# Designing a nanobody against a 14-3-3 domain-containing protein

The target is a 14-3-3 domain-containing protein from Euteleostomi.

Target sequence: MEKTKTELRDNCNDVLSLLEKFFIPNASQEESKVFYLKMKGDYYCYLTEVTAGDDKKGIMDQSQQAYQEAFEISKKEMQPTYPIRLGLALNFSVFY

Starting nanobody, numbered sequentially along its chain: EVQLVESGGGLVQAGGSLRLSCVASGITLKNRYLAWYRQPPGNERDWVATIGRKVPIYADSVKGRFTVSRDNAKNTLYLQMNSLEPEDTATYYCMDIDDNIWGQGTLVTVSS

In silico complex, binder last:
């Protein structure tokens, strides 16, 4: 139980670090940046599932910030009906 | 002084396998975020895979066929390439994401 949560937490943090250090800074196209920011939001959500108590709120805020940034970029660069933009709108609304 | 040196490239028939190695000197690879890239002849350099401390992430074109791994005790990054296709023909580079350090490359040629 505890070992499984620790493995999931470490893996989420590994992916989040790769997104921050590599994928997001190197995204040359706005569509790729939106995709990686959505993934950042998703992995913060996964992290809340293995995080206890008061720490959840800060992680949820980080997830929301990533989704919001992805959504704002998608509004500027994509049509309202573009599939990834519709997915982001869904993910954001579920969070609230 | 800091070097990443790739090896293990060569000529292989389609469907074959190769294992690439990237040995570091002047830096310790432990806890570093690392990547493999490739440059097909006459084309731009393409990302192949990354690895964090544990978690690998792959480009869609190689997912399921390639496996990245590390051996921190040997200061070495590996790329196991299975089910090779002619489209995998390229010079393969390892790269340290943290400091943007590149190797010299090792050539892989996949014949049909």
């Amino acid at each position: 139980m505890e070992k499984t949560k620790t493995e999931l937490r470490d893996n989420c943090n590994d992916v989040l670090s790769l997104l921050e250090k590599f994928f997001i800074p190197n995204a040359s196209q706005e569509e790729s940046k939106v995709f990686y920011l959505k993934m950042k939001g998703d992995y913060y959500c996964y992290l809340t599932e293995v995080t206890a108590g008061d720490d959840k709120k800060g992680i949820m805020d980080q997830s929301q910030q990533a989704y919001q940034e992805a959504f704002e970029i998608s509004k500027k660069e994509m049509q309202p009906t573009y599939p990834i933009r519709l997915g982001l709108a869904l993910n954001f609304s579920v969070f609230y | 002084e800091v070097q990443l040196v790739e090896s293990g490239g060569g000529l292989v028939q389609a469907g074959g396998s190769l294992r690439l190695s990237c040995v570091a000197s002047g830096i310790t690879l432990k806890n570093r975020y690392l990547a493999w890239y490739r440059q097909p002849p006459g084309n731009e350099r393409d990302w192949v895979a990354t690895i964090g401390r544990k978690v690998p992430i792959y480009a869609d074109s190689v997912k399921g066929r390639f496996t990245v791994s590390r051996d921190n005790a040997k200061n070495t990054l590996y790329l196991q390439m299975n089910s090779l296709e002619p489209e995998d023909t390229a010079t393969y580079y390892c790269m340290d994401i943290d400091d943007n350090i590149w190797g010299q490359g090792t050539l892989v040629t996949v014949s049909s």

All structures here are computer models, and every effect on binding is a prediction made from them, not a measurement.

## 1. Val55Ser

In the binder's CDR2, Val55 rests against the target's Asn11 and Asp14, and its backbone hydrogen-bonds to Asp14. What happens if it becomes a small, polar serine?

Result: The replacement is predicted to diminish binding sharply, and the variant cannot be placed reliably on the target. Serine has the same backbone groups, so the likely loss is valine's branched, nonpolar surface. The starting design remains the template, the best design so far.

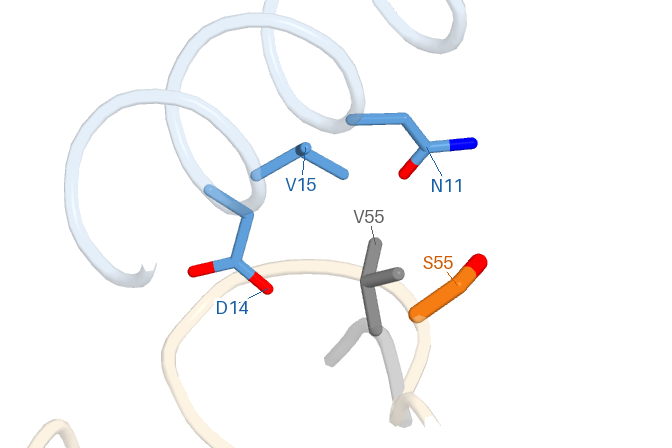
Val55Ser beside target Asn11, Asp14 and Val15, with the old side chain gray, the new one orange and target residues blue. In every panel, a dashed line is a polar contact in that particular model; some don't hold up in repeat predictions, and the text doesn't count them.

## 2. Gly52Thr

Gly52, also in CDR2, only grazes the target's Asp14 and Leu18. What does adding a threonine side chain do?

Result: Predicted binding is essentially unchanged, so the template stays. Thr52 contacts target Asp14, Val15 and Leu18, and the binder shifts. Its Trp47 gains target Phe35 and Tyr36, and its Ile57 gains Val15, but its Tyr33 loses Ser17 and Lys21, and its Tyr37 loses Phe22. The gains and losses appear to cancel.

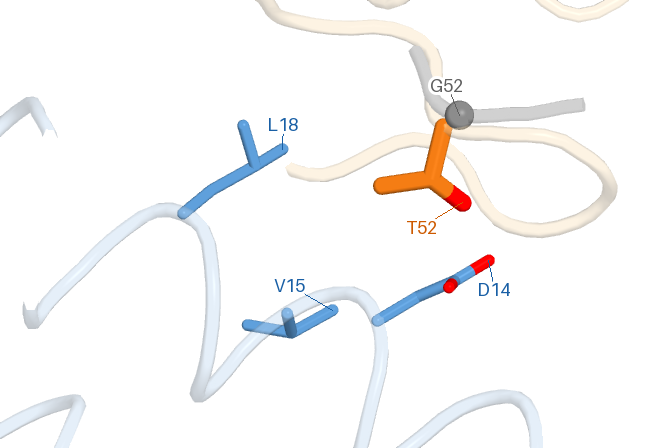
Gly52Thr with target Asp14, Val15 and Leu18.

## 3. Ile51Pro + Ile57Asn

In CDR2, Ile51 brushes the target's Leu18, while Ile57 sits against Leu18 and Phe23. How does the binder fare with proline and asparagine in their places?

Result: This is a far poorer predicted binder, with no dependable docking position, and it is dropped. Proline may distort the strand leading into the loop, and asparagine puts a polar amide against a hydrophobic patch. Either or both could be responsible.

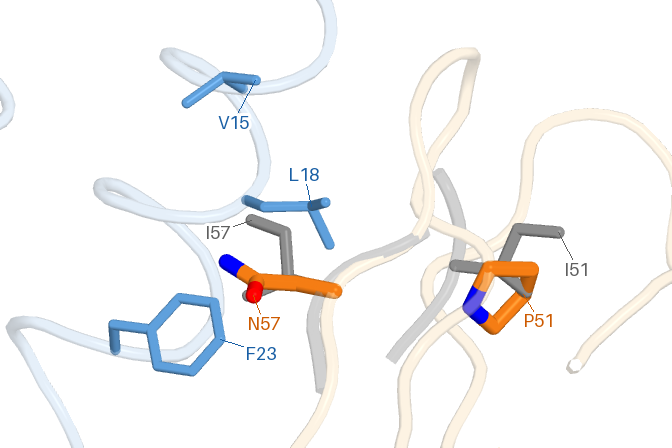
Ile51Pro + Ile57Asn with target Val15, Leu18 and Phe23.

## 4. Ile97Glu

Ile97 in CDR3 lies against the target's Lys21 and Phe22. What follows from putting an acidic glutamate here?

Result: Predicted binding falls steeply, no convincing complex emerges, and the template is unchanged. Although a nearby lysine might seem to invite an acid, isoleucine probably serves by covering the phenylalanine ring and the hydrocarbon part of the lysine, a job that suits a carboxylate poorly.

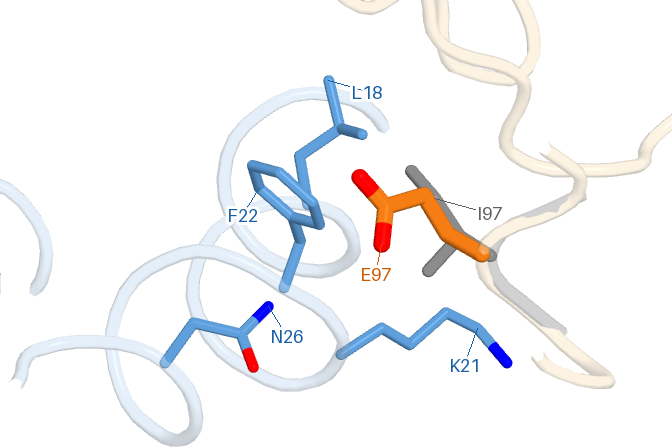
Ile97Glu with target Leu18, Lys21, Phe22 and Asn26.

## 5. Ala35Val + Ile51Leu

Ala35 in CDR1 has no consistent contact with the target, and Ile51 in CDR2 only skims the target's Leu18. What do two conservative hydrophobic replacements bring?

Result: The pair is predicted to boost binding and becomes the template. Val35 reaches target Phe22, while Leu51 remains in marginal contact with Leu18. Filling space beside the aromatic ring is a plausible explanation, but neither replacement is tested alone, so the credit belongs to the pair.

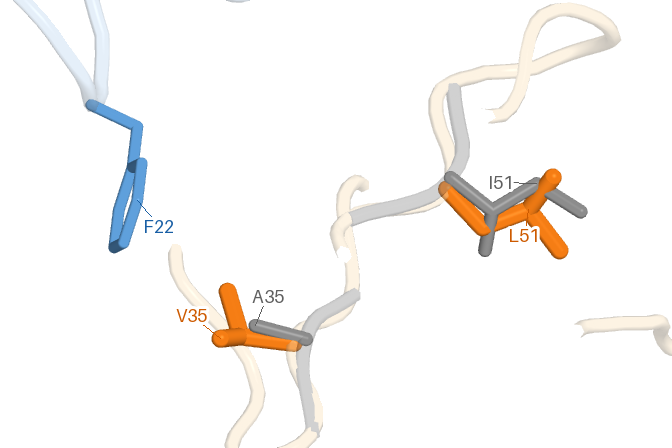
Ala35Val + Ile51Leu with target Phe22.

## 6. Ile57Val + Ile97Leu

The binder's Ile57 touches target Leu18 and Phe23, and its Ile97 touches Lys21 and Phe22. Does the exact shape of these aliphatic side chains matter?

Result: The variant is about level with the template in predicted binding and is not adopted. Leu97 keeps both partners, while the shorter Val57 keeps only Phe23. The binder's Val55 picks up Leu18 but loses Asn11, and its Thr50 loses Phe23. Both positions seem to tolerate modest reshaping when they stay hydrophobic.

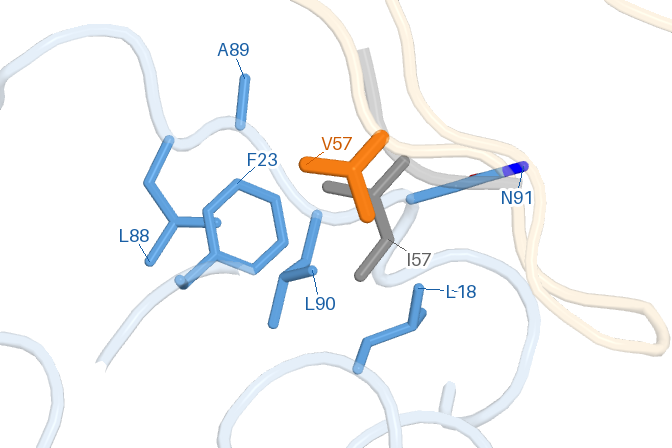
Ile57Val, one of the two replacements, with nearby target residues including Leu18 and Phe23.

## 7. Ile57Lys

The template's Ile57 meets the target's Leu18 and Phe23. Can lysine, with its long hydrocarbon stem and charged tip, do the same work?

Result: Lysine is predicted to diminish binding greatly, and the model finds no trustworthy placement. Burying a charge among nonpolar side chains is probably too costly, which fits the earlier result for the variant containing Asn57. Ile57 stays.

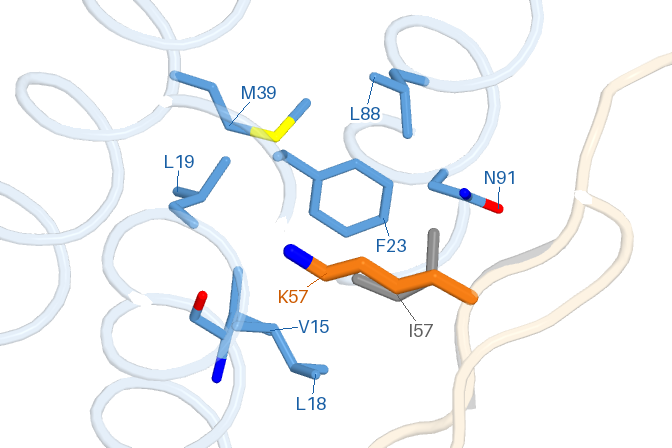
Ile57Lys among target residues including Leu18, Leu19, Phe23 and Met39.

## 8. Tyr33Lys

Tyr33 in CDR1 hydrogen-bonds to the target's Asp14 and lies along Ser17, Leu18 and Lys21. How does lysine compare?

Result: The variant is a much poorer predicted binder, without a well-defined pose, and Tyr33 is retained. Lysine could in principle pair with Asp14, but it lacks the broad ring that covers this stretch of helix, and it may be repelled by the target's Lys21.

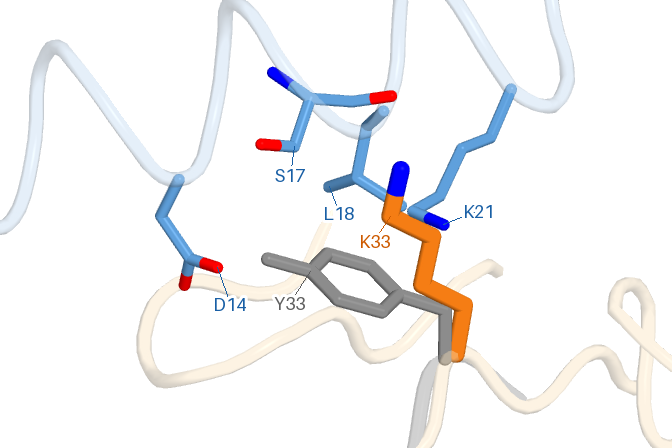
Tyr33Lys with target Asp14, Ser17, Leu18 and Lys21.

## 9. Gly52His

The binder's Gly52 makes only glancing contact with target Asp14 and Leu18. What is the effect of a histidine ring here?

Result: A large drop in binding is predicted, with no reliable arrangement of the two proteins. Threonine was accommodated with a shift of the binder, so the bulkier histidine may exceed the room available. The template keeps glycine.

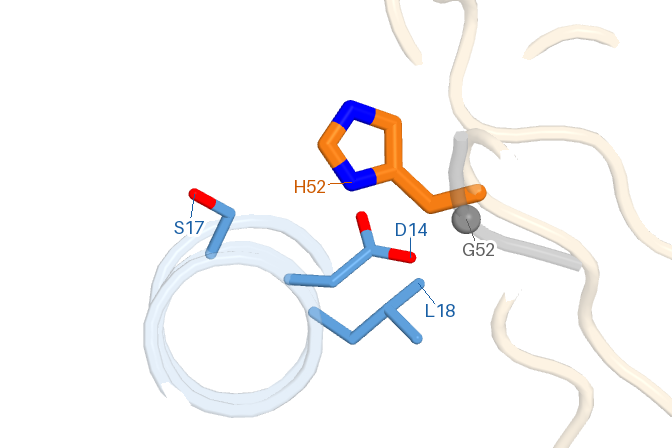
Gly52His with target Asp14, Ser17 and Leu18.

## 10. Thr50Tyr + Val55His

In the template's CDR2, Thr50 touches target Phe22 and Phe23. Val55 touches Asn11, Asp14 and Val15, and its backbone bonds to Asp14. What if both become ring-bearing residues?

Result: Together they are predicted to diminish binding severely, leaving the pose uncertain, and neither is kept. Tyrosine may crowd the phenylalanines, and histidine may fit badly where compact valine sat. Their separate effects cannot be told apart.

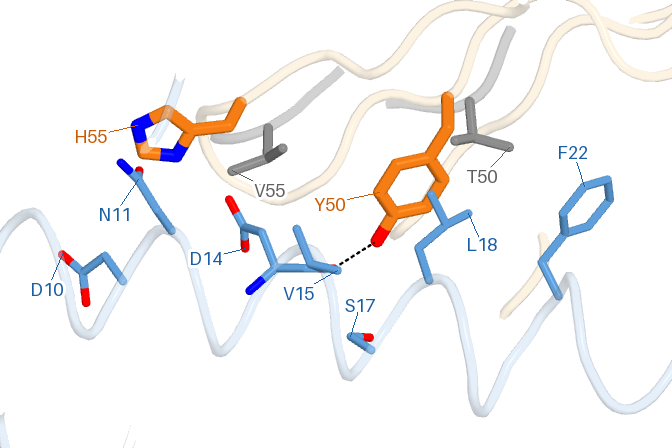
Thr50Tyr + Val55His with target residues including Asn11, Asp14, Val15, Leu18 and Phe22.

## 11. Ile97Glu

The binder's Ile97 still contacts target Lys21 and Phe22. How does glutamate behave now that the template carries Val35 and Leu51?

Result: It again gives a far poorer predicted binder with no credible pose, and is set aside. Seeing this in both backgrounds, while a variant containing Leu97 holds level, supports the inference that the position needs a nonpolar side chain.

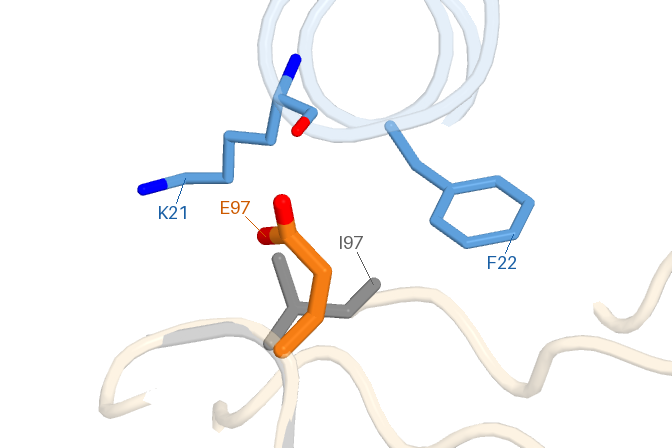
Ile97Glu with target Lys21 and Phe22.

## 12. Ala59Glu

Ala59, at the end of CDR2, makes no lasting contact with the target. What does a glutamate do at this position?

Result: The variant is a better predicted binder and takes over as the template. Glu59 makes no lasting target contact either, though the binder's Thr50 now reaches target Leu18. The contacts do not clearly explain the gain, which may be indirect.

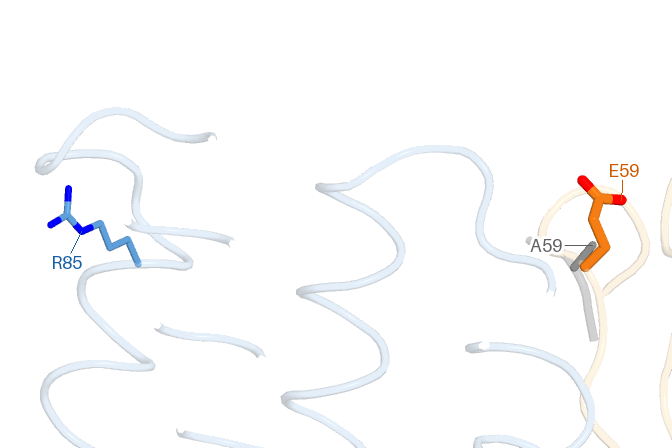
Ala59Glu with target Arg85.

## 13. Tyr33Leu + Gly52Asp

The binder's Tyr33 bonds to target Asp14 and covers Ser17, Leu18 and Lys21, while its Gly52 lightly touches Asp14 and Leu18. What happens with leucine and aspartate in these positions?

Result: Predicted binding is greatly diminished, and the template stands. The binder adopts a different pose, with Leu33 against target Tyr36 and Met39, and Asp52 touching and hydrogen-bonding to Tyr36. Losing the tyrosine, placing an acid near Asp14, or both may disfavor the original pose, and the new contacts apparently do not compensate.

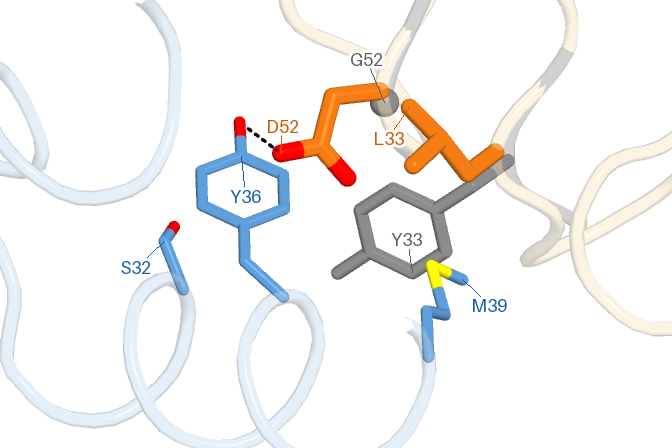
Tyr33Leu + Gly52Asp with target Ser32, Tyr36 and Met39.

## 14. Ile57Met

The binder's Ile57 nestles against target Leu18 and Phe23. How does a longer, more flexible methionine perform?

Result: There is no appreciable change in predicted binding, so the template keeps isoleucine. Met57 preserves both contacts and extends to target Met39. Hydrophobic character seems to matter more here than length, and an added contact need not bring an advantage.

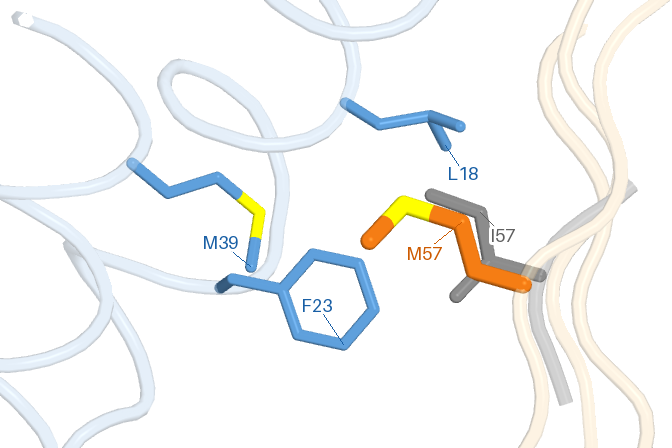
Ile57Met with target Leu18, Phe23 and Met39.

## 15. Thr50Ala

The template's Thr50 touches the target's Leu18, Phe22 and Phe23. What comes of trimming it to alanine?

Result: Alanine is predicted to boost binding, and this variant is the new template. Ala50 touches only Phe23, while Met95 in the binder's CDR3 now meets target Phe22. Removing a hydroxyl and some bulk from a hydrophobic cluster may let the surfaces settle together better. That reading also fits the poor showing of the variant containing Tyr50.

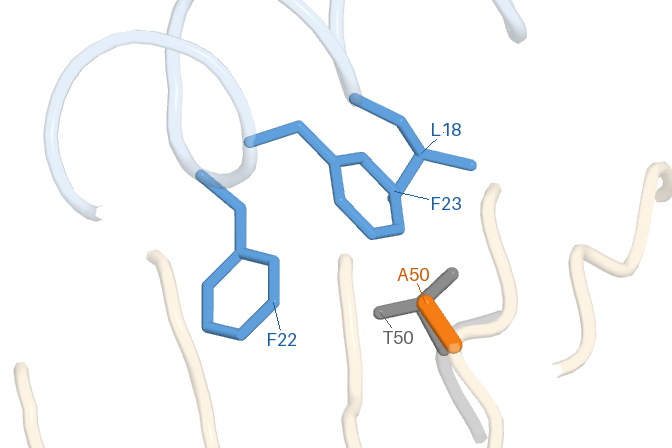
Thr50Ala with target Leu18, Phe22 and Phe23.

## 16. Asp98Phe

Asp98 in CDR3 forms a salt bridge with the target's Lys21. How does an aromatic ring compare with that charge?

Result: This variant is a much poorer predicted binder, so Asp98 remains. Phe98 lies against Lys21 but cannot form the salt bridge. The binder's Tyr33 also loses Lys21, and its Met95 loses Phe22. The charge pair probably helps hold the neighboring contacts in place.

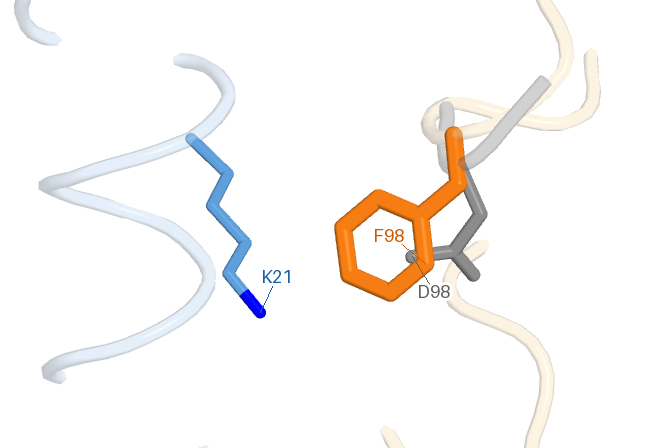
Asp98Phe with target Lys21.

## 17. Val55Arg

The binder's Val55 sits against target Asn11, Asp14 and Val15, with a backbone hydrogen bond to Asp14. What does a positively charged arginine do so near that acid?

Result: Arginine is predicted to diminish binding heavily, and no stable placement is found. The template keeps valine. Taken with the variants containing Ser55 and His55, this suggests that a compact, nonpolar fit matters more than a possible charge pair.

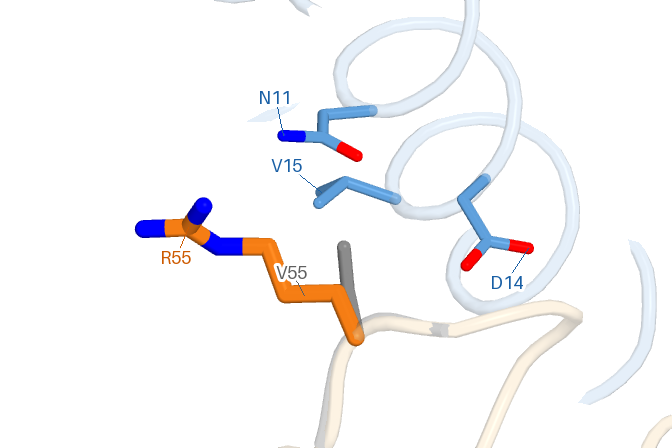
Val55Arg with target Asn11, Asp14 and Val15.

## The best design

The best design carries Ala35Val + Thr50Ala + Ile51Leu + Ala59Glu. It is a far better predicted binder than the starting nanobody, although confidence in its modelled interface is only moderate.

Final sequence: EVQLVESGGGLVQAGGSLRLSCVASGITLKNRYLVWYRQPPGNERDWVAALGRKVPIYEDSVKGRFTVSRDNAKNTLYLQMNSLEPEDTATYYCMDIDDNIWGQGTLVTVSS

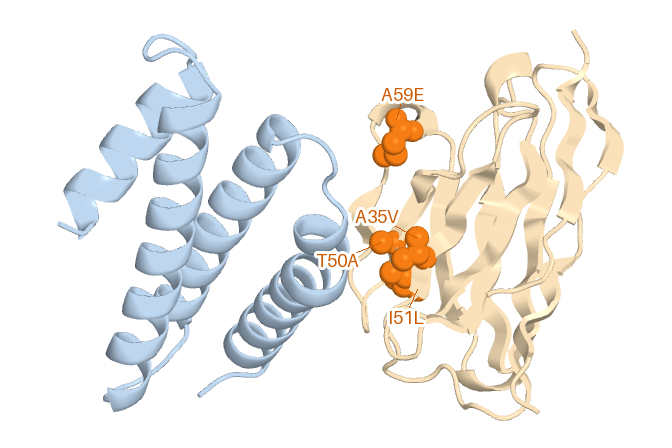
The whole final complex, with the target pale blue, the binder pale orange and the side chains that differ from the start as orange spheres.

## What this target wants from a binder

The predictions favor nonpolar cover for the target's helical patch of Leu18, Phe22 and Phe23. The binder supplies it through Val35, framework residues Tyr37 and Trp47, and Ala50, Ile57, Met95 and Ile97. Position 50 does best with small alanine. Positions 57 and 97 accept similar hydrophobic side chains, with no predicted gain.

Polar anchors flank this patch. Target Asp14 takes hydrogen bonds from the binder's Tyr33 and from the backbone of Arg53, Lys54 and Val55, while target Lys21 pairs with Asp98. The predictions favor keeping tyrosine at 33, valine at 55 and the acid at 98. They also favor Glu59, for unclear reasons, and Leu51 together with Val35.

They disfavor charge at binder positions 57 and 97, polar or bulky replacements at 55, and a large side chain at 52. A nearby opposite charge on the target is not enough reason to give up a well-fitted hydrophobic or aromatic side chain.